# A minibinder against bacterial 6,7-dimethyl-8-ribityllumazine synthase

The target is 6,7-dimethyl-8-ribityllumazine synthase, from bacteria.

Target sequence: MRRENSFGNDFEEFNEKLKICIVSAPYYRDITDNLIRGAVNVLNEIKSTMEIVEVSGALEIPTAIKLMEKEFDGFIAVGCVIRGETTHYEIVSTESSRGLTNLGLEKICIGNAILTVENRLQAEERADPKIFDKGGEACNALLGIIKIKKRGD

Starting binder sequence: QNNDYLQLQLKRRYIIRMLERFLEAVEDGDGEEAEEYAELVVENAEIYYRYYRRHYRREYYEGEYDEEYYQ

Predicted structure:
């Protein structure tokens, strides 16, 4: 029986080694650490190397990814934006997401684990690998995008 | 709570898992798989050592650290 994760991915589909970079804006360090743990749980099931790079805020994530685009096969953007706690919530959430979308259209494979939530409890539940596991979900989305890119190449 | 500490913690677990899979491949007689896992162990250990060296120098010999660009 083949191994599958909770998102239905067949781990045998990734026979090649993948170089993955997690780009984290750890303003809420306990939240982003849990997102990273969830993503790494997925990476632990495939042939990969992984590095974690920190940036000061979510707005810096797209730029950091662009600067490293040739060094890695894929990226996982990790962050947390909480309405009422994060200064300029609307700008940070919208522009960071738009930046990641633009990079994706340039064929840079990115899984998005930047939480945009109304309060701390929502962030905690979404980041927790044993509850909603948004970090793991983003990693699986990344692997799916990499698979699509490799079909086209 | 810094990036180096988390990287070290998570990377140790992955290296151990890859070594276990290497040993299983050897026991199964799958030389191709064994070679791939051995390469993964080496590559991840090199990454681990880079972060270990940077973290160790910061935590223990902070006053003697003079190669900050290697962080």

Every structure and every effect on binding described here is a computational prediction, not a measurement.

## Around target E45 and the adjoining loop

The first trial is R17K, in binder helix 1. If this substitution is applied, binding is predicted to go up. The arginine forms a salt bridge with target E45, at the end of a target helix, and the lysine forms the same bridge. Lysine is a little shorter and carries its charge on a compact amino group, which may suit the spacing, but the contacts themselves do not explain the gain. R17K becomes part of the parent sequence, the best design so far, on which each new trial is built.

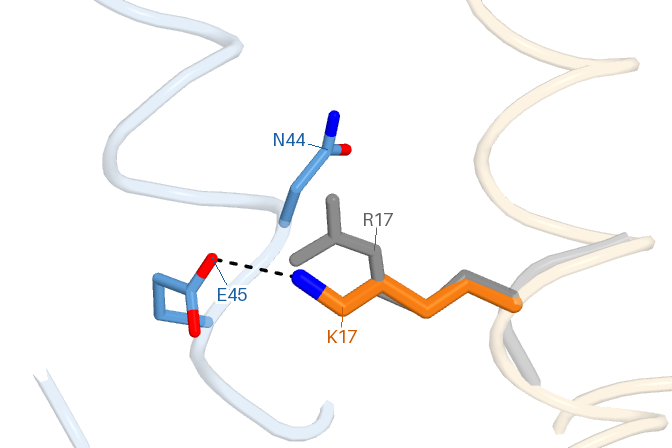
Binder substitution R17K beside target N44 and E45, with the old side chain in gray, the new one in orange and target residues in blue. These views use one predicted model apiece and draw its polar contacts as dashes; a bond that most other predictions lack is treated as absent in the text.

For the Y14G/L40V variant, predicted binding stays about the same. In helix 1, binder Y14 lies against target N44 and hydrogen bonds to the backbone of target I46 and S48. Glycine only grazes that asparagine, although binder M18 picks up a contact with target I46. In helix 2, valine at position 40 rests against target K17 and K47, as the leucine does. The tyrosine's hydrogen bonds therefore look dispensable, though the two substitutions could be offsetting each other. Neither is kept.

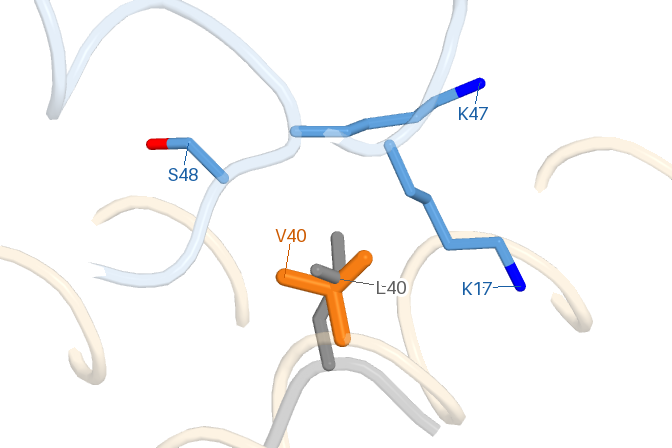
Binder substitution L40V with target K17, K47 and S48.

## The charged face of helix 2

After R50V, binding of the target is predicted to deteriorate. Binder R50 reaches across to form a salt bridge with E51 on a target strand, whereas valine finds no lasting partner. Binder K11 also loses its packing against target M50. The missing bridge need not be the cause by itself: valine is short, branched at the beta carbon and a relatively poor helix former, so its shape may be the trouble. The parent sequence keeps R50.

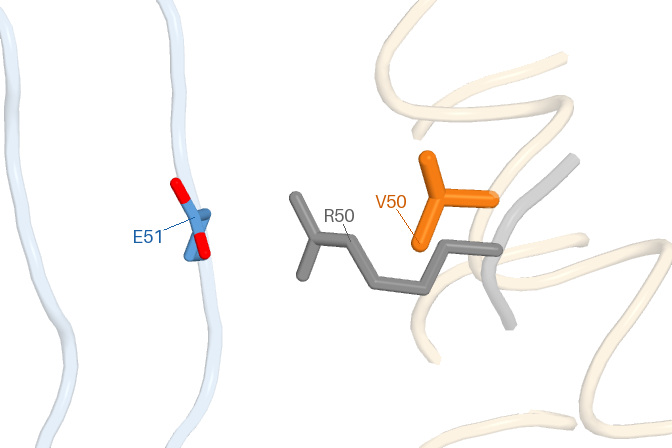
Binder substitution R50V with target E51.

In the model, E43Q appears to leave the binder worse at binding the target. Binder E43 lies along target K17 and pairs with its charge, while glutamine only brushes target K17 and T49. The two side chains are nearly the same size, making this a fairly clean test of charge. The likely reading is that the carboxylate holds the residue against the lysine, so the packing goes when the charge does. E43 stays.

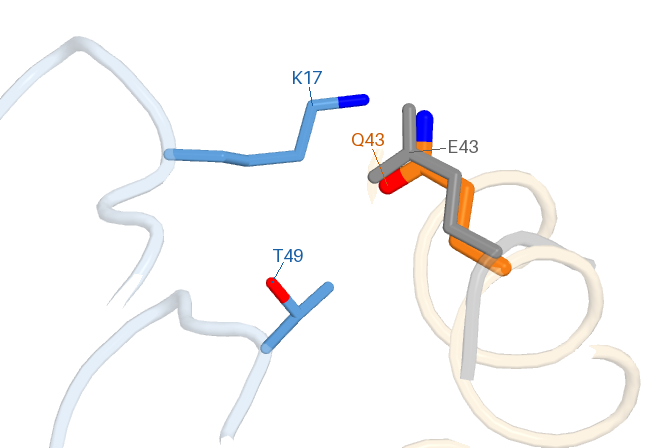
Binder substitution E43Q with target K17 and T49.

Were the binder to take on E33D, the expected result would be little change in binding. Binder E33 forms a salt bridge with K47 in the target loop. Aspartate, one methylene shorter, loses that bridge and sits near the like charge of target E12. Both changes sound unfavorable, so the contacts do not account for the outcome, though exposed ion pairs often contribute little because water screens them. The substitution is not carried forward.

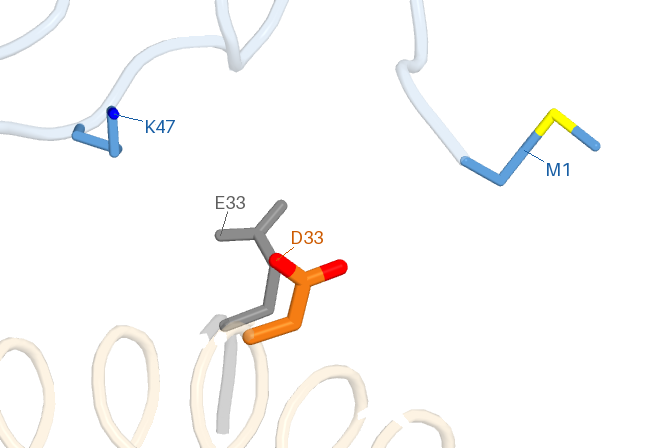
Binder substitution E33D with target M1 and K47.

## Polar contacts along both helices

Applied to the parent sequence, Q7E/K17R is predicted to be detrimental to binding. Binder Q7, in helix 1, sits against target E51 and I52 and hydrogen bonds to the I52 backbone. Glutamate keeps only the packing with I52. Binder N3 also loses touch with target E54, and binder Y51 loses its hydrogen bond to target E51. Arginine at binder position 17 still pairs with target E45.

A carboxylate cannot donate a hydrogen bond as an amide can, and it is plausibly unwelcome beside an already acidic strand. However, K17R also undoes the earlier gain, so the loss cannot be assigned to Q7E alone. Both are dropped.

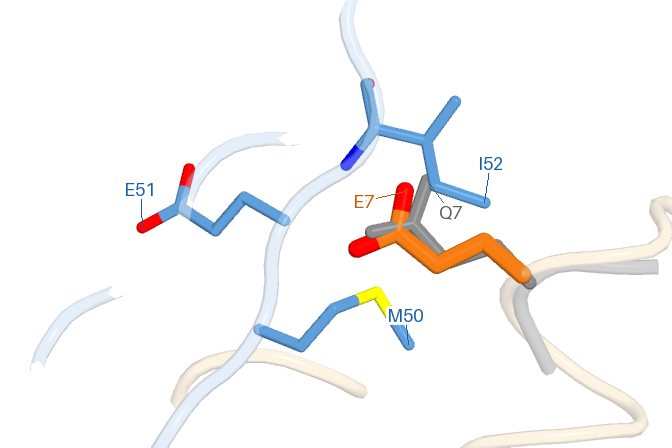
Binder substitution Q7E with target M50, E51 and I52.

If K17R/E67D is applied, binding is predicted to go down. The arginine keeps the bridge to target E45 and adds packing against target N44. Binder position 67 lies in a loop and has no persistent target contact with either side chain. Elsewhere, binder Q7 and Y14 gain hydrogen bonds to target E54 and S48, while binder L6, Q7 and K11 lose packing against target I36, E51 and M50, respectively. Given the first trial, the return to arginine is the likelier cause. The parent sequence is unchanged.

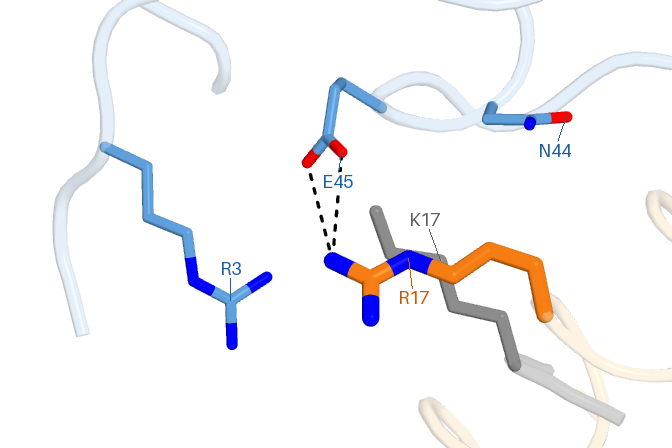
Binder substitution K17R with target R3, N44 and E45.

For the Y14S/E33P variant, modelled binding deteriorates. Serine replaces the tyrosine's packing and backbone hydrogen bonds with a hydrogen bond to target N44, and binder K17 and M18 settle against that same asparagine. Proline at binder position 33 gives up the bridge to target K47. Earlier trials lose the tyrosine or that bridge without evident cost, so suspicion falls on proline, which lacks a backbone NH and may disturb helix 2. This pair does not isolate that effect, and neither substitution is kept.

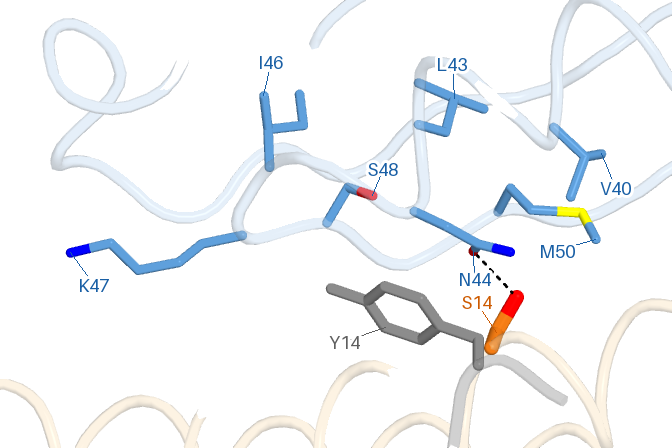
Binder substitution Y14S with target residues including N44, I46 and S48.

After E36Q/R50Y, computed binding remains comparable to that of the parent sequence. At binder position 36, in helix 2, the salt bridge to target K47 becomes a hydrogen bond. Tyrosine at binder position 50 loses the bridge to target E51 and makes no stable contact in its place. Valine loses the same bridge and fares worse, which suggests that size or helical fit matters more here than charge, unless E36Q is compensating. The pair is set aside.

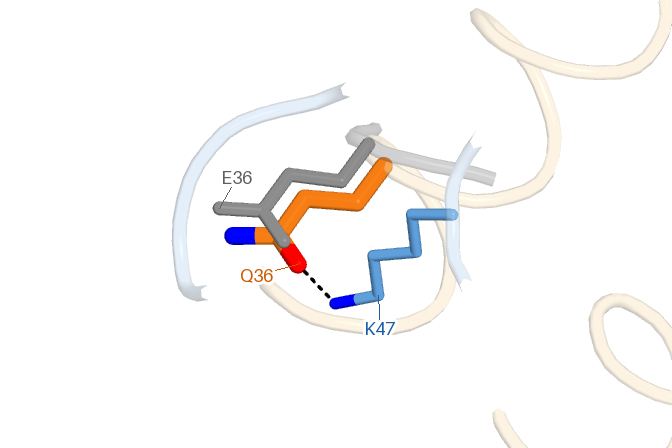
Binder substitution E36Q with target K47.

In the model, K17Y appears to weaken the binder's hold on the target. The tyrosine lies against target N44 but cannot replace the salt bridge to target E45. Contacts shift along helix 1: binder N3 trades target E54 for R29, binder Y14 gains packing and a backbone hydrogen bond at target L43, and binder L6 and Q7 lose target I36 and E51. Losing the charge probably contributes, although arginine's showing suggests that lysine's shape counts too. The binder keeps K17.

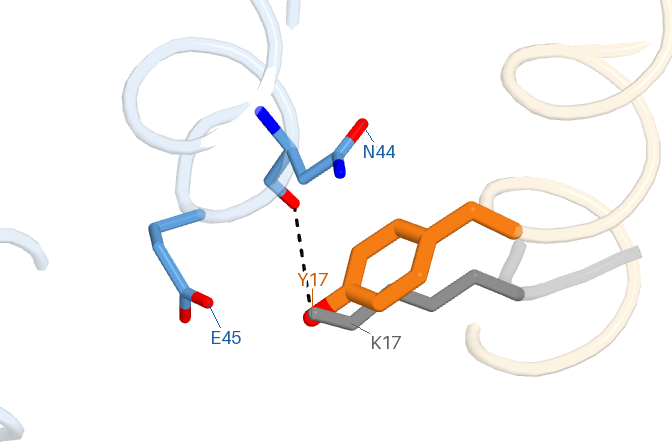
Binder substitution K17Y with target N44 and E45.

## Opposite target V40 and target K17

Were the binder to take on L10A/E24M, the predicted result would be a large loss of binding. The variant cannot be placed reliably on the target, so there are no new contacts to read. Both positions are in helix 1, where binder L10 covers target V40 in the parent sequence and binder E24 has no regular partner on the target. Cutting leucine back to alanine plausibly removes a hydrophobic anchor, though an effect of E24M cannot be excluded. Both are discarded.

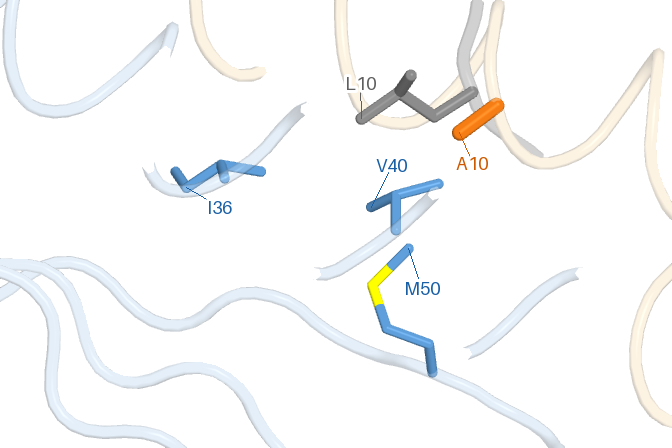
Binder substitution L10A with target I36, V40 and M50.

Applied to this binder, E39D is predicted to be neutral for binding. Binder E39, in helix 2, only skims target K17, and the shorter aspartate makes no sustained contact. There seems to be little to lose here, in contrast to binder E43, which engages the same lysine closely from one helical turn away. The parent sequence retains E39.

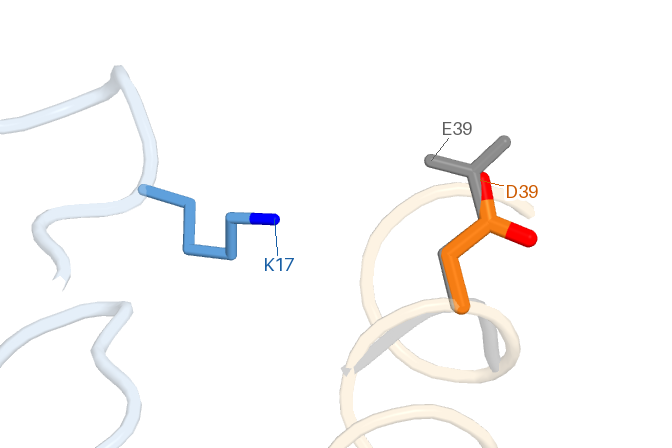
Binder substitution E39D with target K17.

## Helix 1 between the target's helix and strand

If Q7Y/Y14M is applied, binding is predicted to go up. Binder Y7 gives up the glutamine's backbone hydrogen bond and its contact with target E51, but spreads across target I36, I52 and E54 and hydrogen bonds to E54. Binder M14 gives up the tyrosine's backbone hydrogen bonds and fits against target L43, N44 and M50. Around them, binder N3 moves from target E54 to R29 and D33, binder L6 exchanges target I36 for R37, and binder Y51 loses its hydrogen bond to target E51.

Each new side chain touches nonpolar residues on both the target's helix and its strand. Burying that surface may be worth more than the lost hydrogen bonds, whose partners can also be satisfied by water. Neither substitution is tested alone, so the credit belongs to the pair, and both join R17K in the parent sequence.

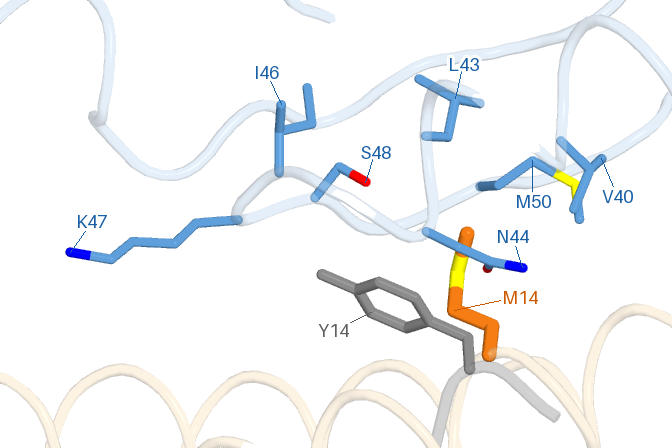
Binder substitution Y14M with target residues including L43, N44 and M50.

For the L6F variant, binding is expected to persist essentially unchanged. Leucine and phenylalanine both lean on D33 and R37 of the target helix, and binder N3 loses a hydrogen bond to target R29. Against these charged side chains, the larger ring presumably finds little extra nonpolar surface to bury. L6 stays.

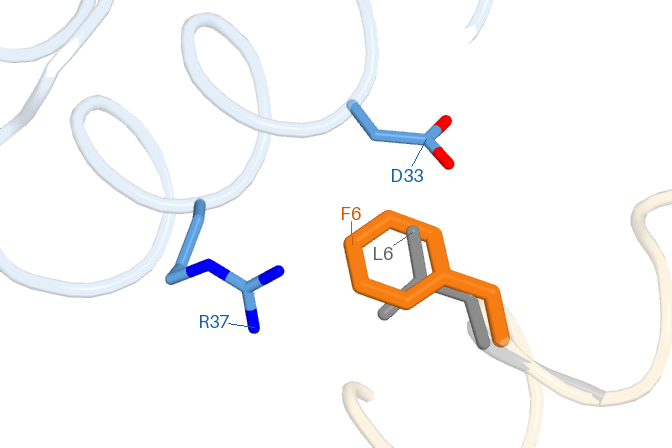
Binder substitution L6F with target D33 and R37.

## Around target K47

After E36D, predicted binding remains comparable. Aspartate preserves both the packing and the salt bridge that binder E36 makes with target K47, perhaps because the flexible lysine adjusts to the shorter reach. Together with the earlier glutamine variant, this suggests that the position accepts several polar partners for that lysine. The parent sequence keeps E36.

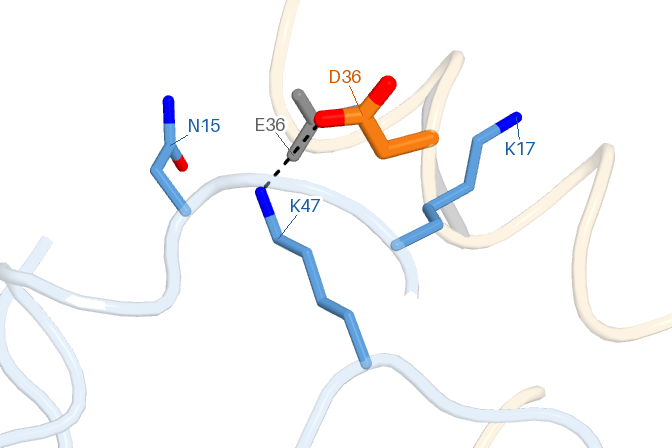
Binder substitution E36D with target N15, K17 and K47.

In the model, R21N/L40D appears to leave the binder far worse at binding the target, and no dependable bound arrangement emerges. In the parent sequence, R21 of binder helix 1 pairs with target E45, and binder L40 nestles among target K17, K47 and S48. Aspartate might look attractive beside two lysines, but much of a lysine side chain is hydrocarbon, and a carboxylate in that space may pay heavily for shedding water. That would fit the earlier tolerance of valine. R21N also removes a charge facing target E45, so the damage cannot be apportioned. Neither is kept.

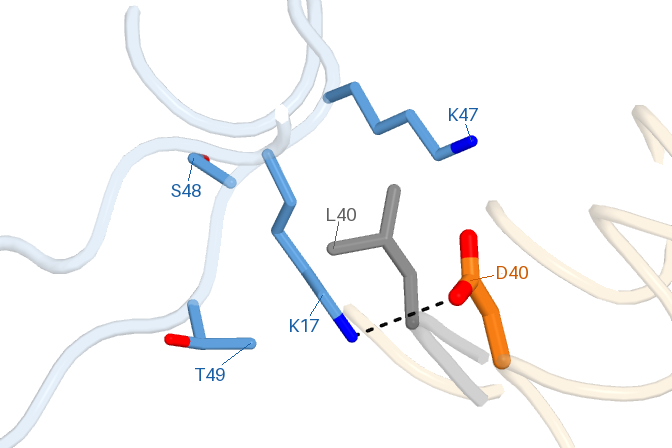
Binder substitution L40D with target K17, K47, S48 and T49.

## The interface as a whole

The best design carries Q7Y/Y14M/R17K. It is predicted to bind far better than the starting design, and its interface is modelled with confidence.

Final binder sequence: QNNDYLYLQLKRRMIIKMLERFLEAVEDGDGEEAEEYAELVVENAEIYYRYYRRHYRREYYEGEYDEEYYQ

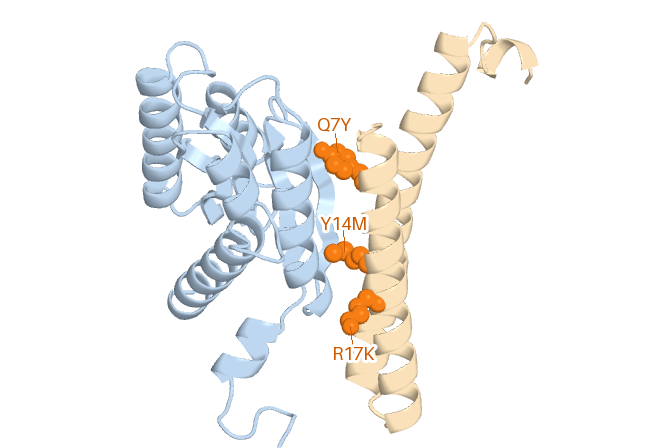
The whole final complex, with the target in pale blue, the binder in pale orange and the side chains changed by Q7Y/Y14M/R17K as orange spheres.

Along binder helix 1, the predictions favor substantial, largely nonpolar side chains: Y7 over target I36 and I52 with a hydrogen bond to E54, L10 over target V40, and M14 against target L43 and M50. On helix 2, they favor an aliphatic residue at position 40, between target K17 and K47. The evidence for all four positions comes from paired substitutions.

Around this packing, the clearest preferences are lysine at binder position 17, facing target E45, and glutamate at binder position 43, facing target K17. Binder R21 also pairs with target E45 and is prudent to keep, while binder position 50 seems to suit a large residue such as arginine or tyrosine. Binder K11, N44 and Y51 hydrogen bond to the backbone of the target strand, but no trial tests them. Binder positions 6, 33, 36 and 39 tolerate conservative changes without predicted gain.

The predictions argue against arginine or tyrosine at binder position 17, a neutral amide at 43 and valine at 50. With less certainty about the individual cause, they also discourage shrinking binder L10, placing an acid at 7 or 40, and putting proline at 33.